# A minibinder at the strand edge of a GIY-YIG nuclease

A phenylalanine projects from a helix of the target, a bacterial GIY-YIG nuclease family protein, and joins the isoleucines of a neighbouring strand in a hydrophobic patch. All structures here were computed, and each substitution's effect was inferred from the predicted interface rather than measured.

Target sequence: MNQFPKNVIENLKNYVYIYSDPITEKMFYVGKGKGNRVFDHLKDKKECEKVTYLNELLEKGLQPKIEILIHGF

Starting 87-residue minibinder: NNPLKVELFLPGVNLGQSQEEMAERVLEQPEVVIKLRFRRGGTETEVTIRIDKERLKDPKNRERVRKFILSLLEAAKELGMKLKVLQ

Computed backbone of the complex, before any changes:
């Protein structure tokens, strides 16, 4: 599964993550988390269904553009 | 068998440099941006990590980001991730 290495997680701390349409590049979801949170919506059907746009993309065989903003210092 | 392949992209680096030199080069870029690409089978996921340069004016923040970049480089070495120059 997609995940950050453990030592990277320790230095990543809290972050904001953004999903955008891979073609139009329009942002459709902003979340906050730590660790592997950014991947949770991609791994788990219940988490994916919470973001309708993401579910529709994945059903088409597409992946979102994913950005992380590091701000926890 | 679908092994996970991970690529780490760093801007402005020379792949022959030491880890410390590469981290410094990344911090000096006009935009401090790191990309990870995860590939398994026919699926590819890319994550772009952006660091606000205004935060780097504080030396404590700069040092923490430098350590973050170094941890990525060490993980890449230990886990066999491919290191590439971000275009």
């Amino acid at each position: 599964m997609n995940q950050f290495p453990k030592n990277v997680i320790e230095n990543l701390k809290n972050y904001v993550y953004i999903y955008s349409d891979p073609i139009t590049e329009k942002m459709f979801y902003v979340g906050k988390g730590k660790g592997n949170r950014v991947f949770d919506h991609l791994k788990d059907k219940k988490e994916c269904e919470k973001v309708t746009y993401l579910n529709e993309l994945l059903e088409k065989g597409l992946q979102p553009k994913i950005e992380i903003l590091i701000h926890g210092f | 068998n679908n092994p996970l392949k991970v690529e780490l992209f760093l801007p402005g680096v020379n792949l022959g440099q030491s880890q410390e030199e590469m981290a410094e080069r990344v911090l000096e870029q006009p935009e401090v941006v790191i990309k990870l690409r995860f590939r398994r089978g026919g699926t590819e996921t890319e994550v772009t990590i952006r660091i606000d340069k205004e935060r780097l004016k504080d030396p404590k923040n700069r040092e923490r980001v430098r350590k973050f970049i170094l941890s990525l480089l060490e993980a890449a070495k230990e886990l066999g991730m491919k290191l590439k120059v971000l275009q």

That phenylalanine is target Phe39. Beside it, the binder's third strand paired with the backbone of target Ile66, Ile68 and Ile70, while its third helix lay across target Pro5, Val8 and Leu12. Each variant was made from, and compared with, the best design so far, called the parent.

## The paired strand and the helices beside it

V47A shortened a binder valine that sat against target Phe39, Ile66 and Ile68. The predicted loss was large. The variant could not be placed reliably on the target, probably because alanine left that hydrophobic patch unfilled.

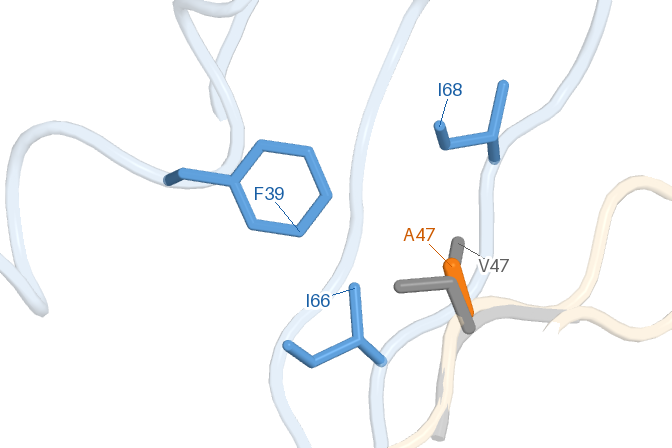
V47A overlaid on the parent's pose, with the old side chain gray, the new one orange, and target Phe39, Ile66 and Ile68 blue. Only one of the repeated predictions is pictured each time, with dashes for its possible hydrogen bonds; only those that persist from model to model count as bonds in the text.

R55N+L72V changed binder Arg55, which hydrogen-bonded to the backbone of target His71 and leaned on His71 and Phe73, and binder Leu72, which covered target Val8. The prediction stayed about level. Asn55 kept the hydrogen bond, while Val72 only grazed Val8; new contacts elsewhere may have compensated.

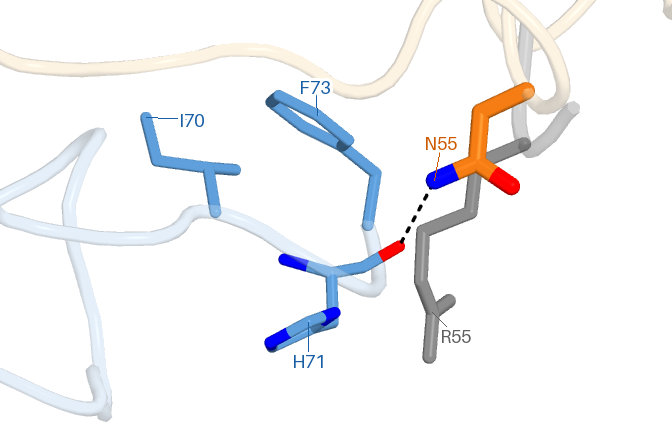
R55N beside target Ile70, His71 and Phe73.

L72F put an aromatic ring in place of that same leucine over target Val8. It came out ahead in the prediction and became the parent. Binder Phe72 still met Val8, while binder Phe68 lost touch with it, so the broader ring plausibly covered the valine better by itself.

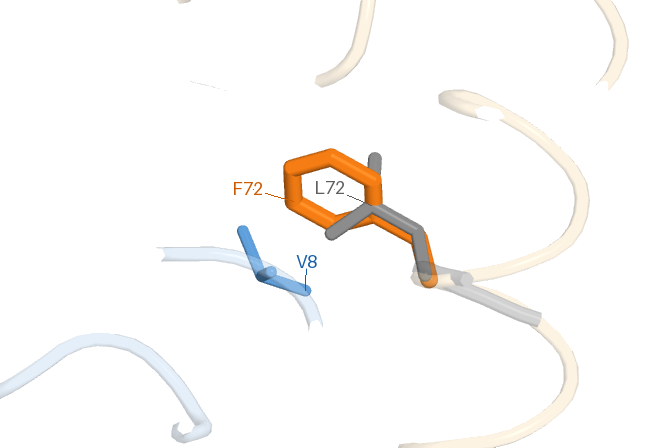
L72F against target Val8.

R55Y+V65A replaced binder Arg55, still bonded to the target His71 backbone, and binder Val65, which touched target Phe73. The result was a predicted gain, and both were carried forward. Tyr55 lay against target His71 and Gly72, Ala65 stayed on Phe73, and binder Asp52 gained a backbone hydrogen bond with target Ile70. Longer strand pairing may have helped, though neither substitution can be credited alone.

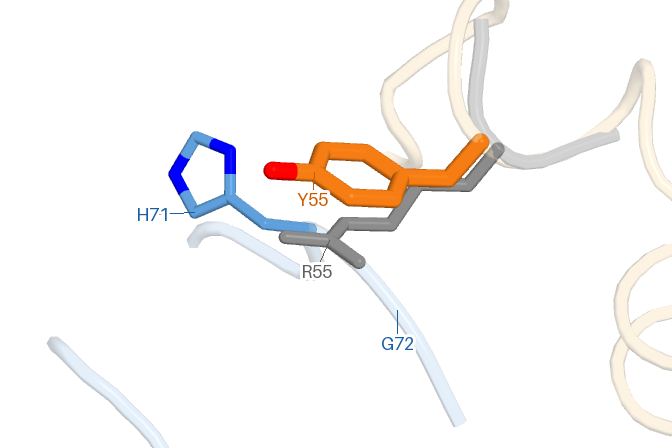
R55Y with target His71 and Gly72.

## Around the target's two termini

L36E+N61Q+A75E altered binder Leu36, on target Phe4; binder Asn61, just within reach of target Phe73; and binder Ala75, on target Pro5. This variant fell far behind in the prediction, with no dependable bound arrangement. The likeliest cause was the cost of burying carboxylates against nonpolar rings, although the substitutions were not separated.

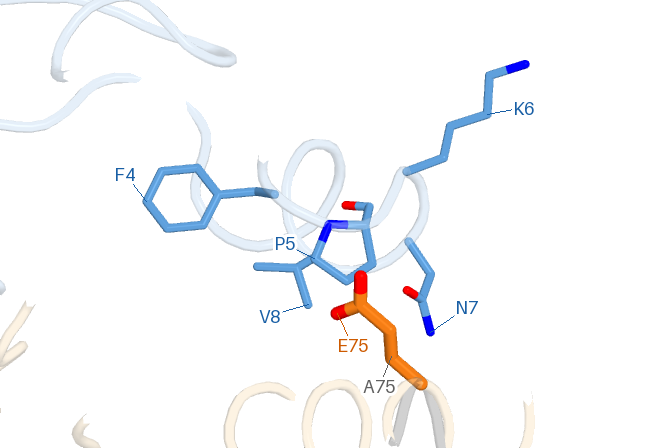
A75E overlaid on the parent's pose, near target Phe4, Pro5, Lys6, Asn7 and Val8.

E44I+I51F+R64E changed binder Glu44, which brushed target Gln63, and binder Ile51 and Arg64, which both met target Phe73, with Ile51 also touching Ile70. A large predicted loss followed. Ile44 remained peripheral, Phe51 kept only Ile70, and Glu64 had no lasting partner. Binder Ala65 and Phe68 also left Phe73, suggesting that added bulk, reversed charge or both had unsettled this corner.

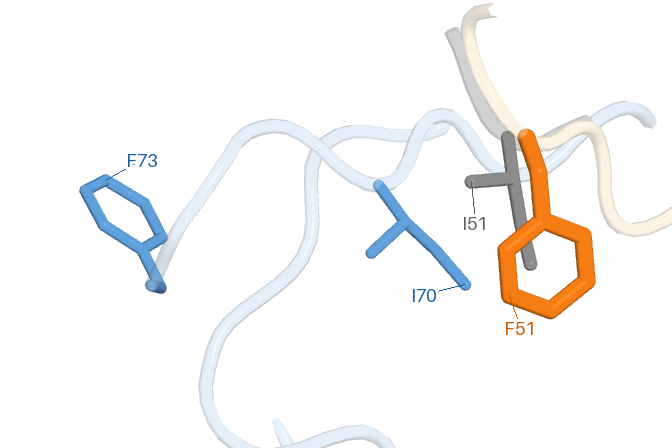
I51F beside target Ile70 and Phe73.

A65L+A75S enlarged two binder alanines, which rested on target Phe73 and Pro5 respectively. The pair came out behind in the prediction. Both contacts survived, and Ser75 added a hydrogen bond to target Asn7. Binder Arg50 now lay near the like-charged target Lys65, but the contacts offered no clear explanation.

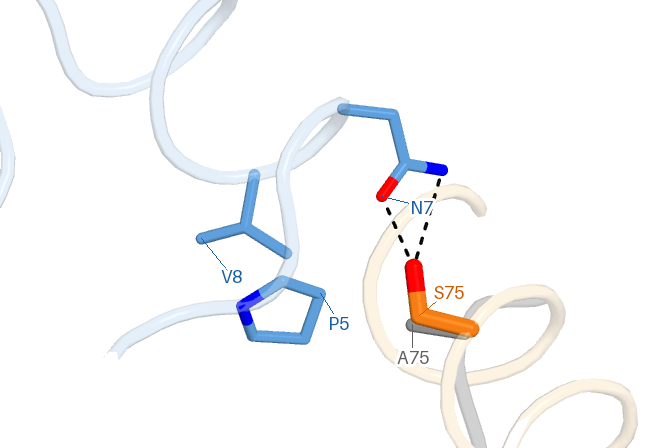
A75S with target Pro5, Asn7 and Val8.

F38K exchanged the ring on the binder's second strand that touched target Asn2 and Phe39. The prediction put it far behind. Lys38 reached target Met1 instead, and binder Thr45 lost its hydrogen bond to target Asn2. A flexible, charged chain presumably could not replace the aromatic packing on Phe39.

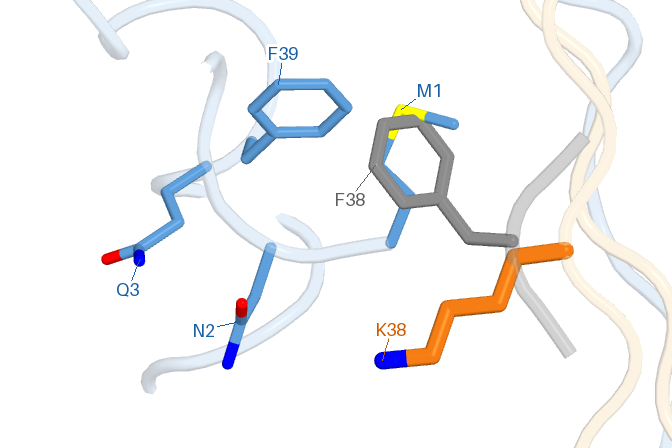
F38K among target Met1, Asn2, Gln3 and Phe39.

R64Y replaced the binder arginine lying along target Phe73, and gave a predicted loss. Tyr64 went to target Lys13, and binder Ala65 also parted from Phe73. The rigid ring may have suited this spot less well than arginine's pliable chain.

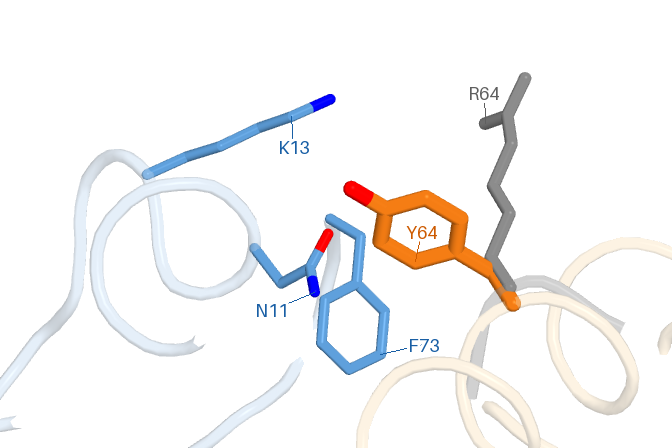
R64Y near target Asn11, Lys13 and Phe73.

L36I+A65I+F72I put isoleucine at binder positions that touched target Phe4, Phe73 and Val8 respectively. It trailed the parent in the prediction. Ile36 scarcely reached Phe4, Ile65 shifted to target Ile70, and Ile72 stayed on Val8. All remained hydrophobic, so shape was the probable problem, including removal of the ring that had helped at position 72.

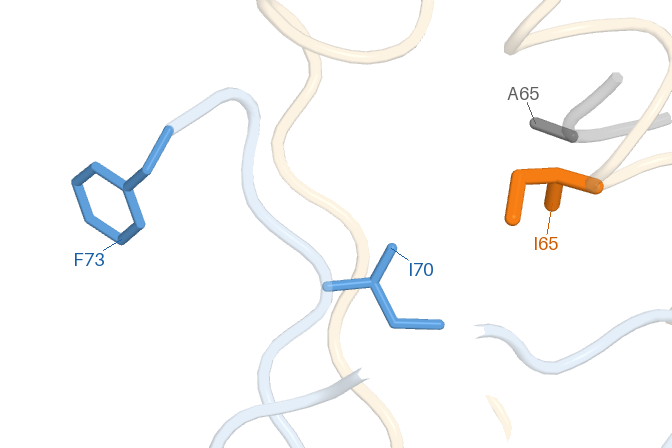
A65I with target Ile70 and Phe73.

## The helical face and the strand's polar side

L79M swapped the binder leucine resting on target Pro5. The prediction hardly moved, and the parent was retained. Met79 made the same contact, suggesting that either nonpolar chain would serve.

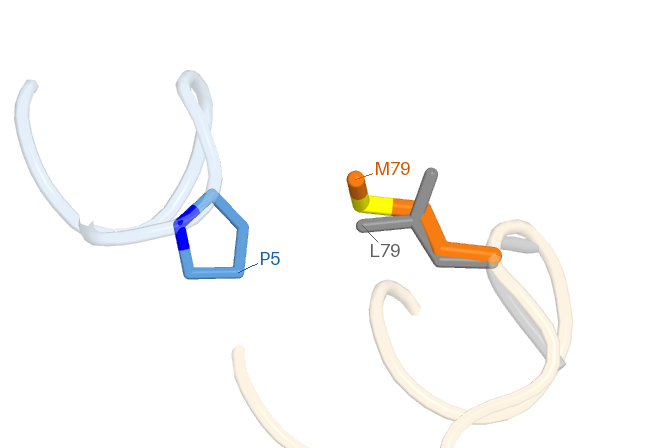
L79M against target Pro5.

R50K changed the binder arginine that formed a salt bridge with target Glu67, touched Leu69 and paired with the backbone of Ile68 and Ile70. This too was a predicted draw. Lys50 preserved all those interactions, as one might expect from another long, positive side chain.

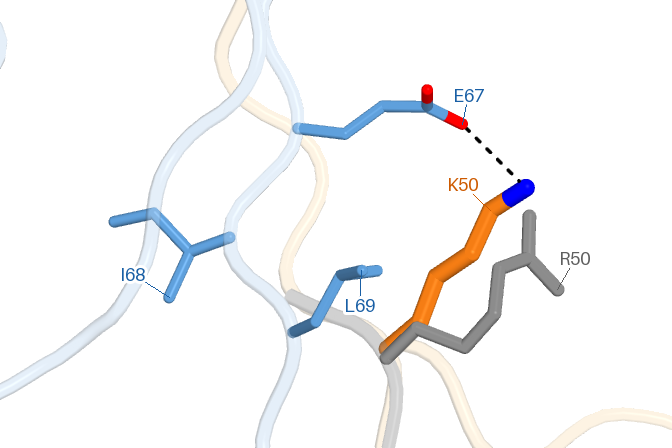
R50K across from target Glu67, Ile68 and Leu69.

F68M removed the binder ring that lay on target Asn11, Leu12 and Phe73. No clear predicted gain or loss resulted. Met68 kept Asn11 and Leu12 and traded Phe73 for target Ile70, while binder Arg64 left Phe73 to bond with the backbone of Asn11 and Leu12. Packing on Phe73 was apparently replaceable.

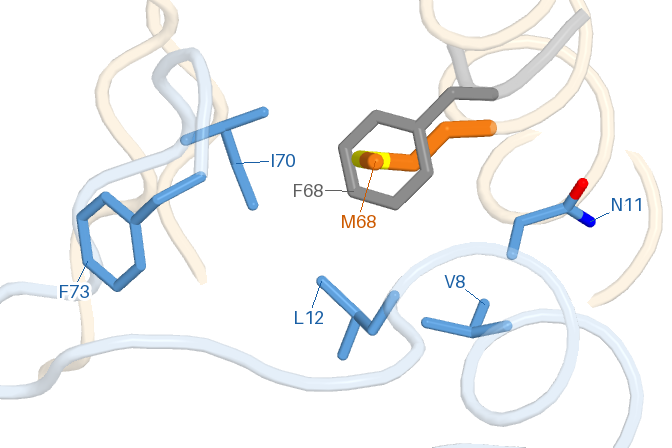
F68M among target Val8, Asn11, Leu12, Ile70 and Phe73.

F68L replaced the same ring, on the same target residues, with leucine. This variant moved ahead in the prediction and became the parent. Leu68 held target Asn11 and Leu12 without Phe73, and binder Ser71 settled onto target Asn7 and Val8. A compact, branched side chain may have let the two helices fit more closely.

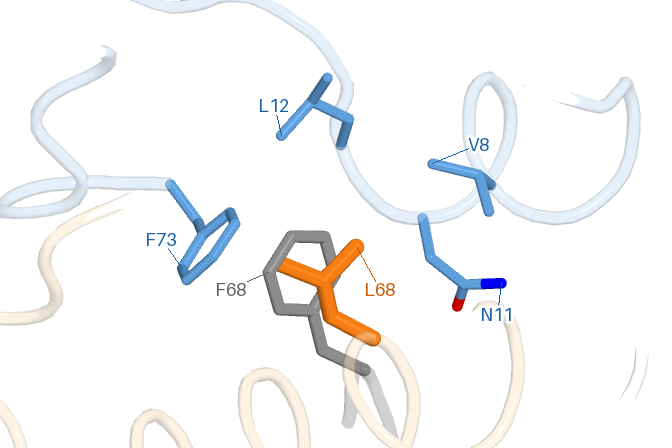
F68L with target Val8, Asn11, Leu12 and Phe73.

## Along the strand edge

E44S+E46Y removed two binder glutamates that only skimmed target Gln63 and Ile66 respectively. The variant ran about even with the parent in the prediction. Ser44 stayed at the fringe of Gln63, and Tyr46 at that of target Pro64 and Ile66, probably too peripheral to matter much.

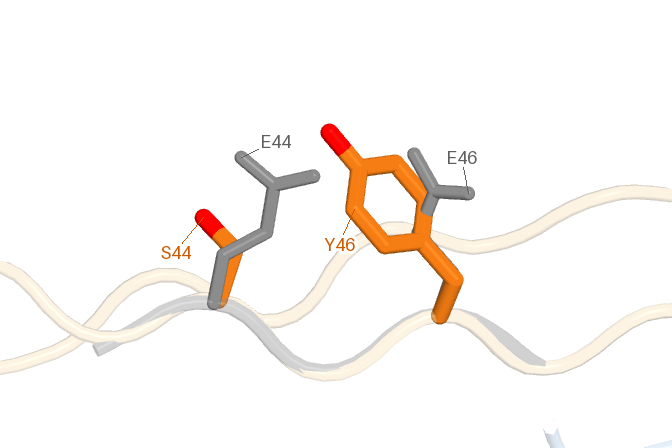
E46Y and E44S, with no target residue near enough to be drawn.

I49L+E74Q+A75P changed binder Ile49, on target Ile68; binder Glu74, in glancing contact with target Asn7; and binder Ala75, on target Pro5. Again the prediction was essentially unchanged, and the parent stayed. Leu49 and Gln74 behaved like their predecessors, whereas Pro75 made no persistent contact. Proline often disrupts a helix, and the contacts did not explain why it was tolerated.

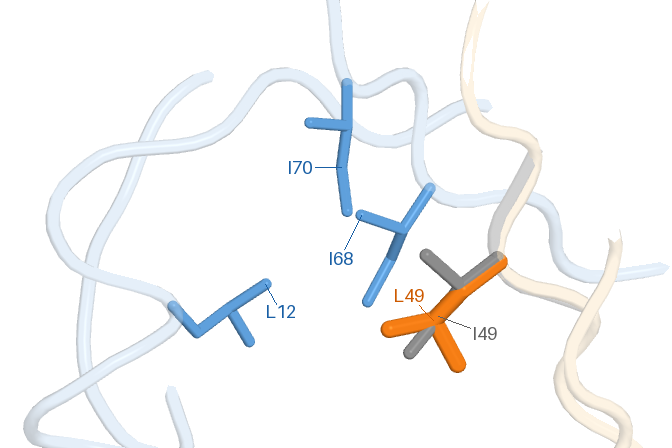
I49L near target Leu12, Ile68 and Ile70.

R40K+E44V+R50H altered binder Arg40 and Glu44, marginal neighbours of target Met1 and Gln63, and binder Arg50, which bridged to target Glu67 but sat near target Lys65. It brought a predicted gain and was kept. Lys40 had no regular partner, and Val44 remained marginal. His50 hydrogen-bonded to Glu67 and lay against it, keeping the backbone pairing with target Ile68. Pairing with target Ile70 was lost, while binder Ile51 and Leu68 reached target His71. Relief of repulsion near Lys65 is a plausible reason, but no variant isolated His50.

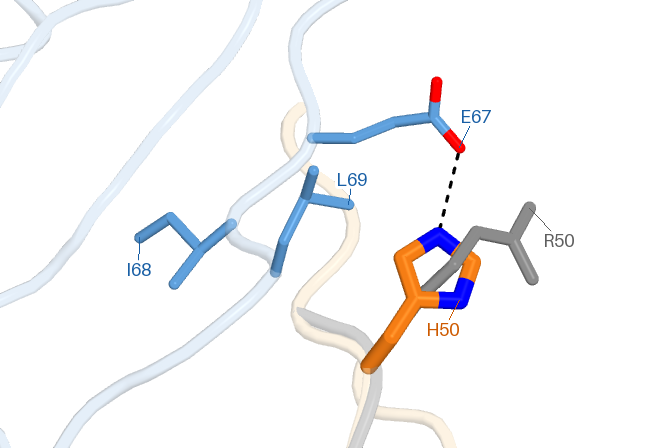
R50H opposite target Glu67, Ile68 and Leu69.

## The whole interface

That last variant was the best overall, far ahead of the start in the prediction. It carried R40K+E44V+R50H+R55Y+V65A+F68L+L72F.

Final sequence: NNPLKVELFLPGVNLGQSQEEMAERVLEQPEVVIKLRFRKGGTVTEVTIHIDKEYLKDPKNRERARKLILSFLEAAKELGMKLKVLQ

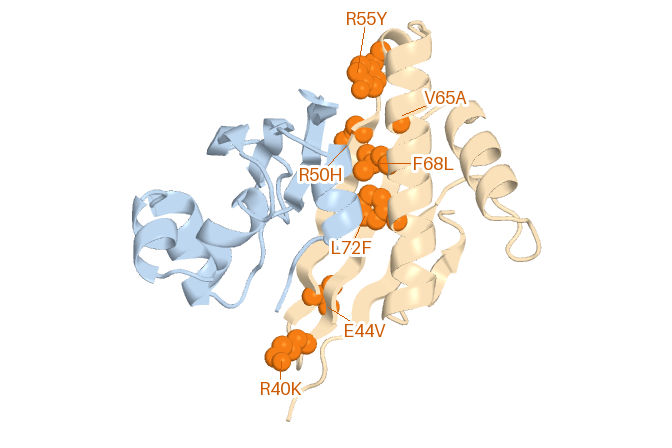
The final complex, with the target pale blue, the binder pale orange, and side chains that differ from the start as orange spheres.

The predictions favored a binder strand paired with target Ile66 and Ile68, with hydrophobic cover for target Phe39 from binder Val47 and Phe38. Binder position 50 accepted several partners for target Glu67, with histidine in the best design. On the binder's third helix, the predictions preferred phenylalanine at 72, over target Val8, and leucine at 68, against target Asn11 and Leu12. Nonpolar binder residues at 36, 75 and 79 covered target Phe4 and Pro5, while binder Tyr55 and Ala65 were supported only as a pair.

The clearest things to avoid in the binder were shrinking Val47, charging position 38 and putting tyrosine at 64. Combined substitutions also argued, less directly, against acids at 36, 64 or 75 and extra bulk at 51 or 65. Binder positions 44 and 46, on the rim, appeared free to vary.